Student: The target is the DNA polymerase beta domain protein region from Chrysiogenaceae.

Target sequence: MLHEALKQTNLTAEETRALEKALKQVKTKFAKVVTNAVIYGSTIKQSEPVKRKDLNVLVIMNQKDNDVARSLEEVLEQVDKKIKLDLKILSLEEYVAEAHLESSFYRKVTQEGVEIYKNDELLEPVSS

Starting minibinder: MLEEIIRRVVEEVRREDPDVDDWKIRLAVLAFRSYVKKYGLDDEEELVRLLRELLYEFIRRRR

Tutor: All structures and binding effects here are computational judgments from structure prediction, not measurements.

Student: What do the binder mutations Glu3Arg and Leu41Ile do?

Tutor: Predicted binding is improved, making this the best design so far. Neither position 3 in helix 1 nor position 41 in a loop touches the target steadily, before or after. The binder's Arg14, Asp22 and Arg26 gain packing against target Val126, but no direct contact explains the result.

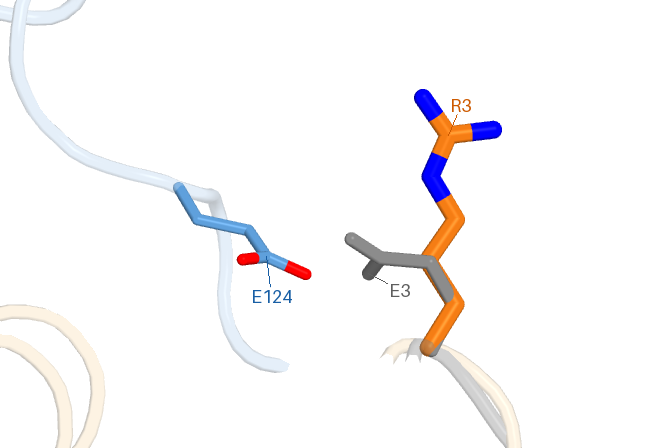
Glu3Arg is shown with target Glu124, with the old side chain gray, the new one orange and target residues blue. Throughout, dashed lines are the polar contacts of just the one model drawn; a bond that most other predictions lack is treated as absent in the text.

Student: What about adding Phe58Leu and Arg62Val?

Tutor: Computed binding goes up, and both are kept. In helix 3, Phe58 lies against target Tyr95, Val96 and Ala99. Leucine retains the Tyr95 packing and a backbone hydrogen bond to target Tyr106, so an aromatic ring seems unnecessary. Neither residue at loop position 62 makes steady contact, and the credit cannot be divided between the mutations.

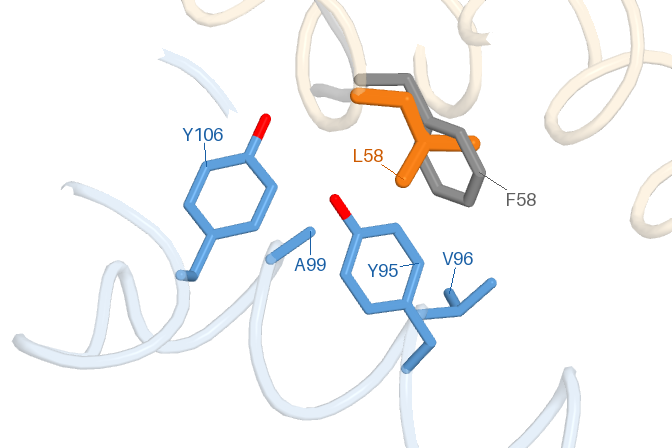
Phe58Leu is shown with target Tyr95, Val96, Ala99 and Tyr106.

Student: And Tyr35Trp with Leu58Ile?

Tutor: Predicted binding is weaker, so neither is kept. Tryptophan in helix 2 rests on target Val96, which tyrosine only grazes. Isoleucine preserves the backbone bond to target Tyr106 but loses Tyr95. Branching closer to the backbone may suit this spot poorly, though tryptophan could also contribute.

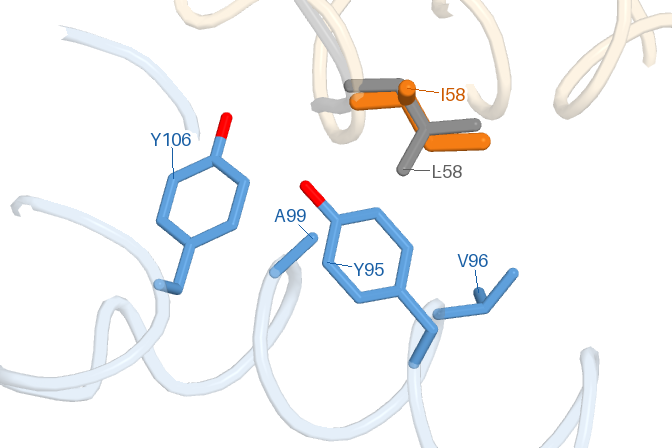
Leu58Ile appears with target Tyr95, Val96, Ala99 and Tyr106.

Student: How do Leu27Ala and Lys38Ile fare?

Tutor: They are predicted to be very damaging and are dropped. In the best design so far, helix 2 sets Leu27 against target Ile60, Leu92 and Tyr95, while its Lys38 forms a salt bridge with target Glu93. The variant cannot be placed reliably on the target. Losing both hydrophobic bulk and a charge pair is a plausible cause.

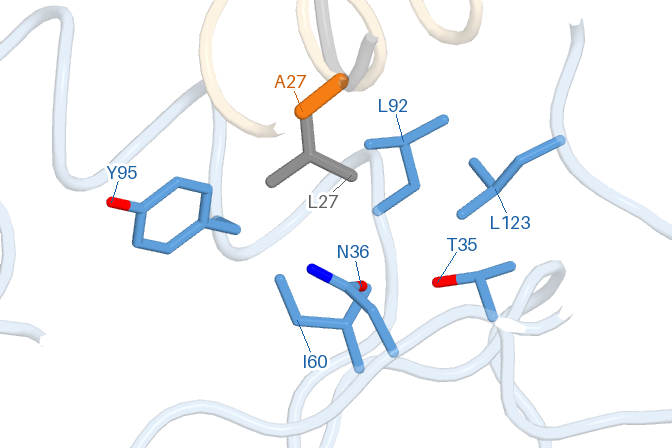
Leu27Ala is overlaid on the earlier pose, with target Thr35, Asn36, Ile60, Leu92, Tyr95 and Leu123.

Student: What happens with Lys24Phe and Tyr35Trp?

Tutor: Computed binding goes down sharply, and the best design so far stands. Lys24 in helix 2 packs against target Thr110 and hydrogen bonds to it, including its backbone. A phenylalanine side chain cannot make such bonds. However, the variant's placement is uncertain, and Tyr35Trp, which alters a light contact with target Val96, has now featured in two setbacks.

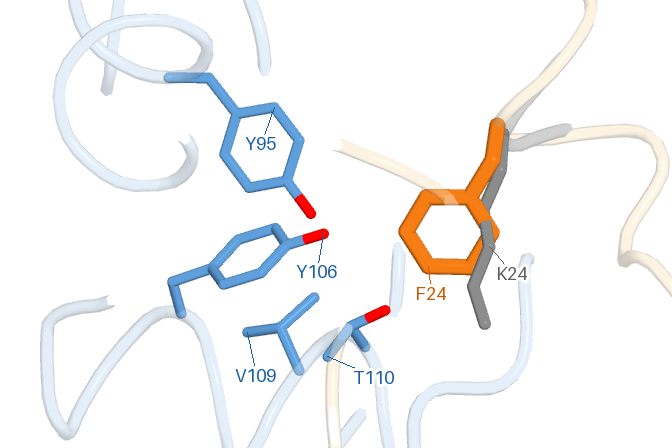
Lys24Phe is overlaid on the earlier pose, with target Tyr95, Tyr106, Val109 and Thr110.

Student: What about Met1Ser and Glu57Leu?

Tutor: This pair is computed to be favorable and carries forward. In helix 3, Leu57 gives up glutamate's hydrogen bond to target His100 but still packs there, adds target Ala99 and keeps the backbone bond to Tyr106. A nonpolar side chain may suit that patch better. Position 1 makes no steady contact either way, though its effect is not isolated.

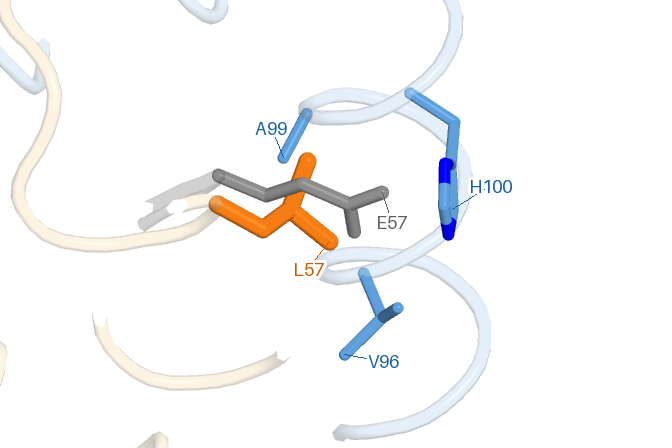
Glu57Leu is shown with target Val96, Ala99 and His100.

Student: And Leu2Phe, Leu27Thr, Leu30Asn and Arg33Lys together?

Tutor: Predicted binding is stronger, and all four stay. Phe2 in helix 1 gains a contact with target Val126. In helix 2, Thr27 leaves target Ile60 and Leu92, keeps Tyr95 and hydrogen bonds to Asn36, which may compensate for its smaller size. Asn30 trades target Thr35 for Leu123 while retaining Leu92. Lys33 preserves the salt bridge to target Glu124 and adds packing against Leu123. No single mutation can claim the gain.

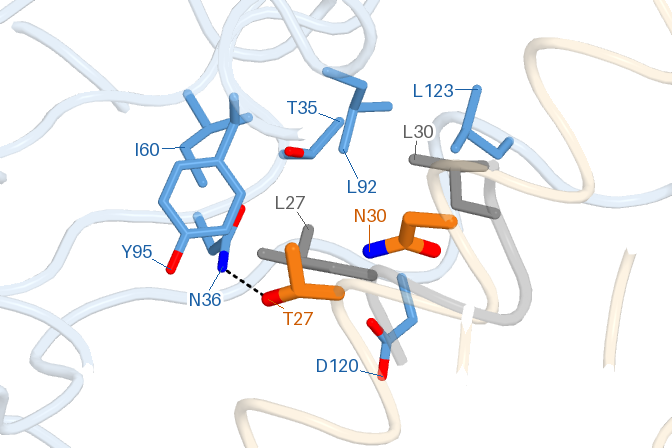
Leu27Thr and Leu30Asn appear with target Thr35, Asn36, Ile60, Leu92, Tyr95, Asp120 and Leu123.

Student: How about Arg3Phe, Arg26Leu, Ala31Ile and Leu58Lys?

Tutor: Predicted binding is greatly reduced, so the variant is discarded. No dependable arrangement emerges, leaving only the old contacts as clues. Arg3 has no steady partner, but replacing Arg26 in helix 2 removes a salt bridge to target Glu115. Isoleucine may crowd target Leu92 where the binder's Ala31 fits, and Lys58 puts charge where leucine meets target Tyr95 and Tyr106.

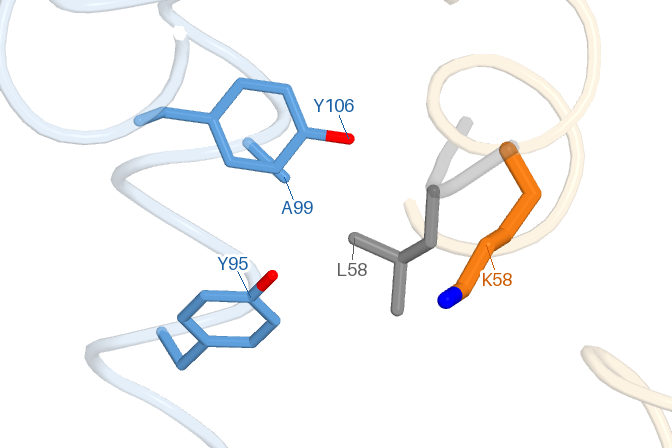
Leu58Lys is shown with target Tyr95, Ala99 and Tyr106.

Student: What do Val9Ala, Ser34Val, Tyr35Met and Arg63Gln do?

Tutor: They are predicted to be advantageous, giving a new best design so far. In helix 2, Val34 exchanges serine's hydrogen bond to the target's Asn62 backbone for nonpolar contact with Leu123. Met35 still lies against target Glu93, terminal Gln63 keeps a backbone bond to target Arg107, and position 9 stays off the interface. Elsewhere, binder Arg3 reaches target Val126, while binder Lys33 and Tyr39 gain hydrogen bonds to the target's Glu124 backbone and Glu93, respectively. The benefit may be spread across these adjustments.

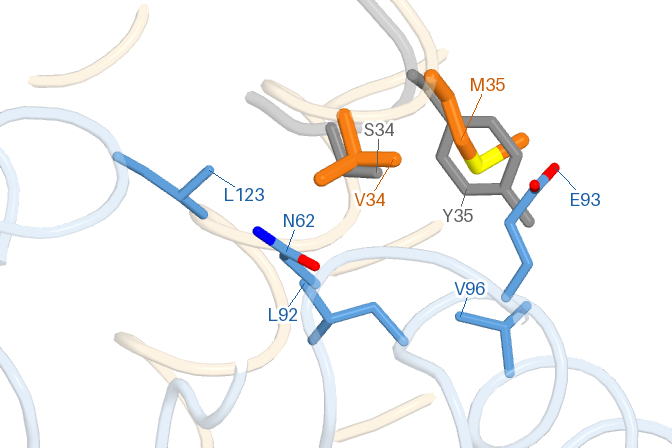
Ser34Val and Tyr35Met appear with target Asn62, Leu92, Glu93, Val96 and Leu123.

Student: And Lys24Arg with Met35Ala?

Tutor: That is computed to be strongly unfavorable, and neither is retained. The binder shifts, and Arg24 bonds to the backbone of target Asn119 instead of Thr110. Ala35 touches target Glu93 and Val96, but the contacts just gained by binder Arg3, Lys33 and Tyr39 disappear. Position 24 may need lysine's shape as well as its charge, although Met35Ala could share the blame.

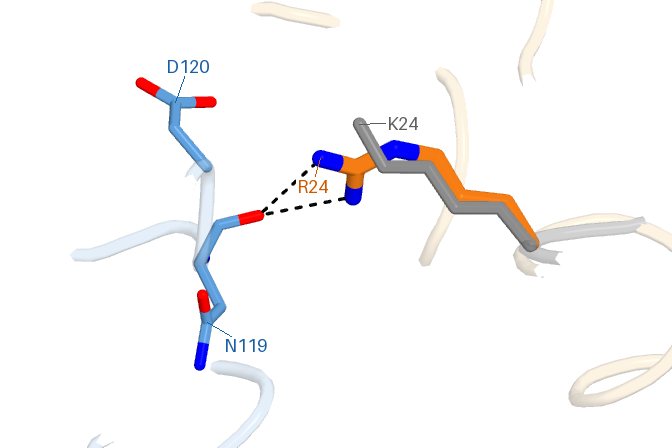
Lys24Arg is shown with target Asn119 and Asp120, with the earlier binder overlaid on the variant's pose.

Student: What about Arg26His and Leu58Val?

Tutor: Computed binding goes down, so both are set aside. His26 still packs against target Lys118, but a hydrogen bond replaces the salt bridge to Glu115. Val58 keeps its backbone bond while losing the packing against target Tyr95 and Tyr106, echoing isoleucine. Either loss could matter, and new contacts from binder Trp23 and Arg60 apparently do not compensate.

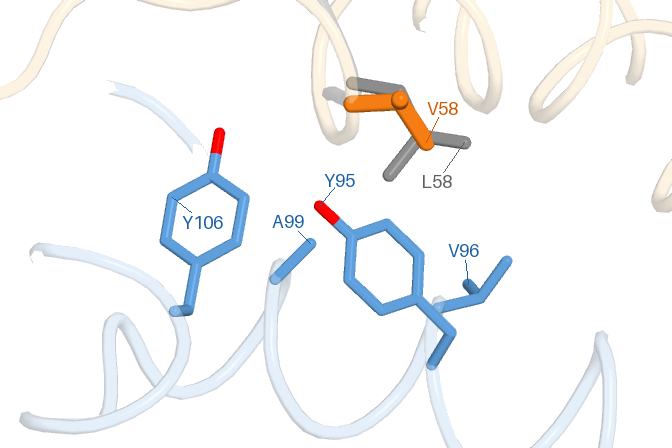
Leu58Val is shown with target Tyr95, Val96, Ala99 and Tyr106.

Student: How do Arg26Leu, Leu54Tyr, Leu58Arg and Arg60Gln fare?

Tutor: Predicted binding is far weaker, and none is kept. With no trustworthy placement, the reasons are inferred. Arg26 and the loop residue Arg60 previously form salt bridges with target Glu115 and Glu102, respectively, which neutral replacements cannot do. In helix 3, Tyr54 adds bulk where leucine meets target Val96, and Arg58 substitutes charge for nonpolar packing against the target's tyrosines.

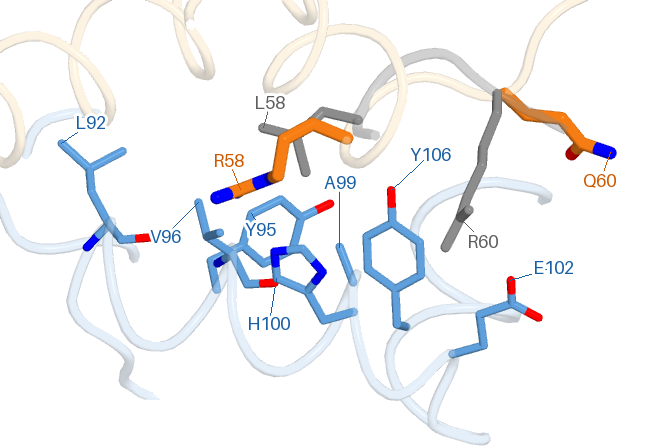
Leu58Arg and Arg60Gln are overlaid on the earlier pose, with target Leu92, Tyr95, Val96, Ala99, His100, Glu102 and Tyr106.

Student: What happens with Met35Asn and Leu58Ala?

Tutor: The pair is predicted to be highly damaging and is dropped. Asn35 only brushes target Glu93 and Val96, Ala58 retains just the backbone bond to target Tyr106, and the binder moves. Alanine is probably too short to replace leucine. Like isoleucine and valine, it misses target Tyr95, though each comes with another mutation.

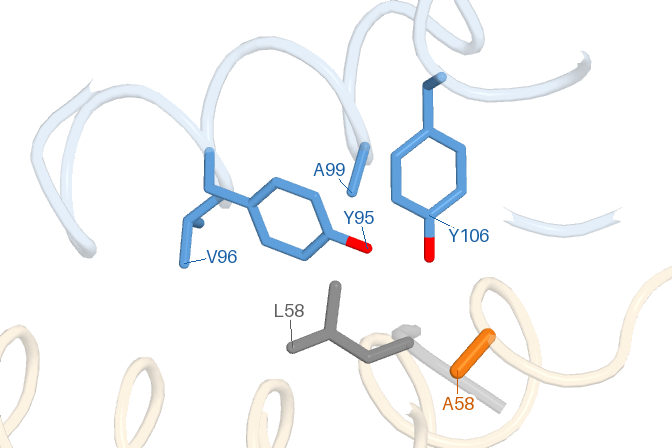
Leu58Ala appears with target Tyr95, Val96, Ala99 and Tyr106.

Student: And Arg3Met with Asp17Tyr?

Tutor: Predicted binding is essentially unchanged, so the best design so far stays. Position 3 switches from target Val126 to Pro125, and loop position 17 has no steady partner either way. Binder Lys33 loses its bond to the target's Glu124 backbone, suggesting that this bond is dispensable.

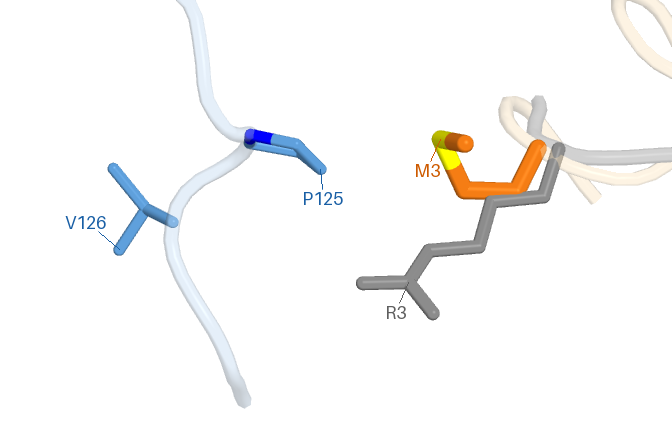
Arg3Met is shown with target Pro125 and Val126.

Student: What about Arg3Gln, Lys38Leu, Leu54Tyr and Leu57Pro?

Tutor: Computed binding goes down steeply, and the variant is rejected. Gln3 loses target Val126, and Leu38 forfeits the salt bridge to target Glu93. With the binder repositioned, Tyr54 meets target Val96 and His100, while Pro57 leaves target Ala99, His100 and Tyr106 for Glu102. Proline lacks a backbone amide hydrogen and may distort helix 3, but its effect is not isolated.

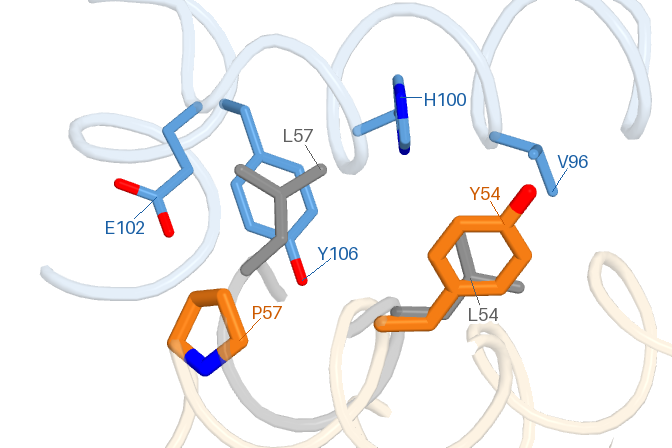
Leu57Pro and Leu54Tyr appear with target Val96, His100, Glu102 and Tyr106, with the earlier binder overlaid on the variant's pose.

Student: How about Met35Arg and Tyr56Arg?

Tutor: They are predicted to be tolerated, with no clear gain, and are not adopted. Arg35 keeps the packing against target Glu93 and adds a salt bridge, but binder Lys38 loses its own bridge to that residue. One charge pair may simply replace another. Position 56 in helix 3 makes no steady contact before or after.

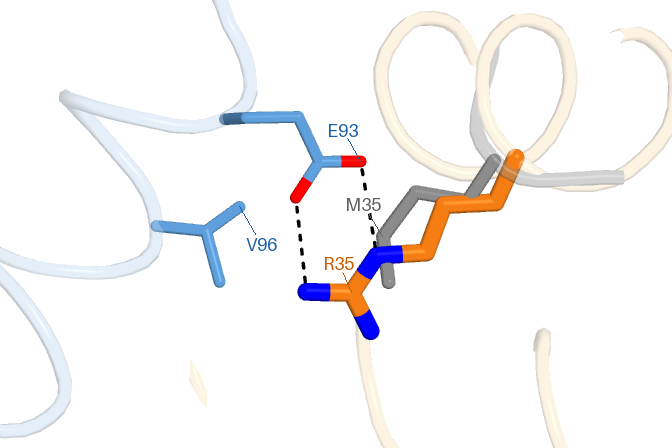
Met35Arg is shown with target Glu93 and Val96.

Student: Which design is best overall?

Tutor: It is the variant that adds Val9Ala, Ser34Val, Tyr35Met and Arg63Gln to the mutations kept earlier. Its predicted binding is far stronger than the starting design's, and its interface is modelled with confidence.

Final sequence: SFREIIRRAVEEVRREDPDVDDWKIRTAVNAFKVMVKKYGIDDEEELVRLLRELLYLLIRRVQ

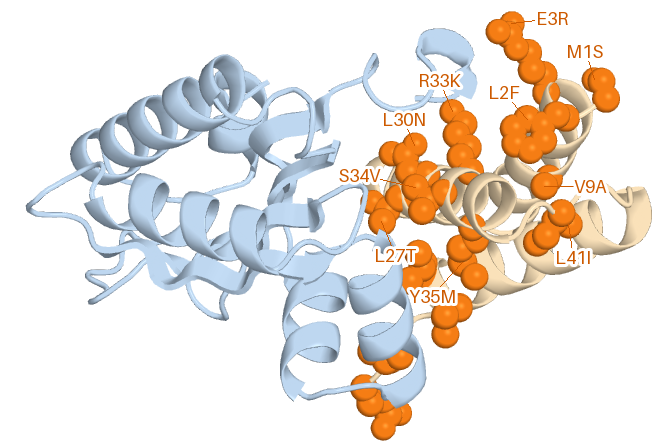
The whole final complex shows the target in pale blue and the binder in pale orange, with side chains that differ from the start as orange spheres.

Student: So what does this target want from a binder?

Tutor: The predictions favor nonpolar packing supported by well-placed polar groups, though mutations made in groups leave individual roles inferred. In helix 2, that means aromatic Trp23, never varied, against target Val38, Val109 and Glu115, Lys24 bonding to target Thr110, and small, polar Thr27 at target Asn36 and Tyr95. The binder's compact Asn30, Ala31 and Val34 cover target Leu92 and Leu123.

In helix 3, they favor leucines at 54, 57 and 58 against target Tyr95, Val96, Ala99, His100 and Tyr106. Positive side chains at binder positions 26, 33, 38 and 60 pair with target Glu115, Glu124, Glu93 and Glu102, respectively. Binder positions 3, 17 and 56 appear more forgiving.

The predictions argue against short, beta-branched or charged residues at binder position 58, proline at 57, tyrosine at 54, tryptophan at 35 and alanine at 27. They also disfavor replacing Lys24 or removing the salt bridges without a substitute.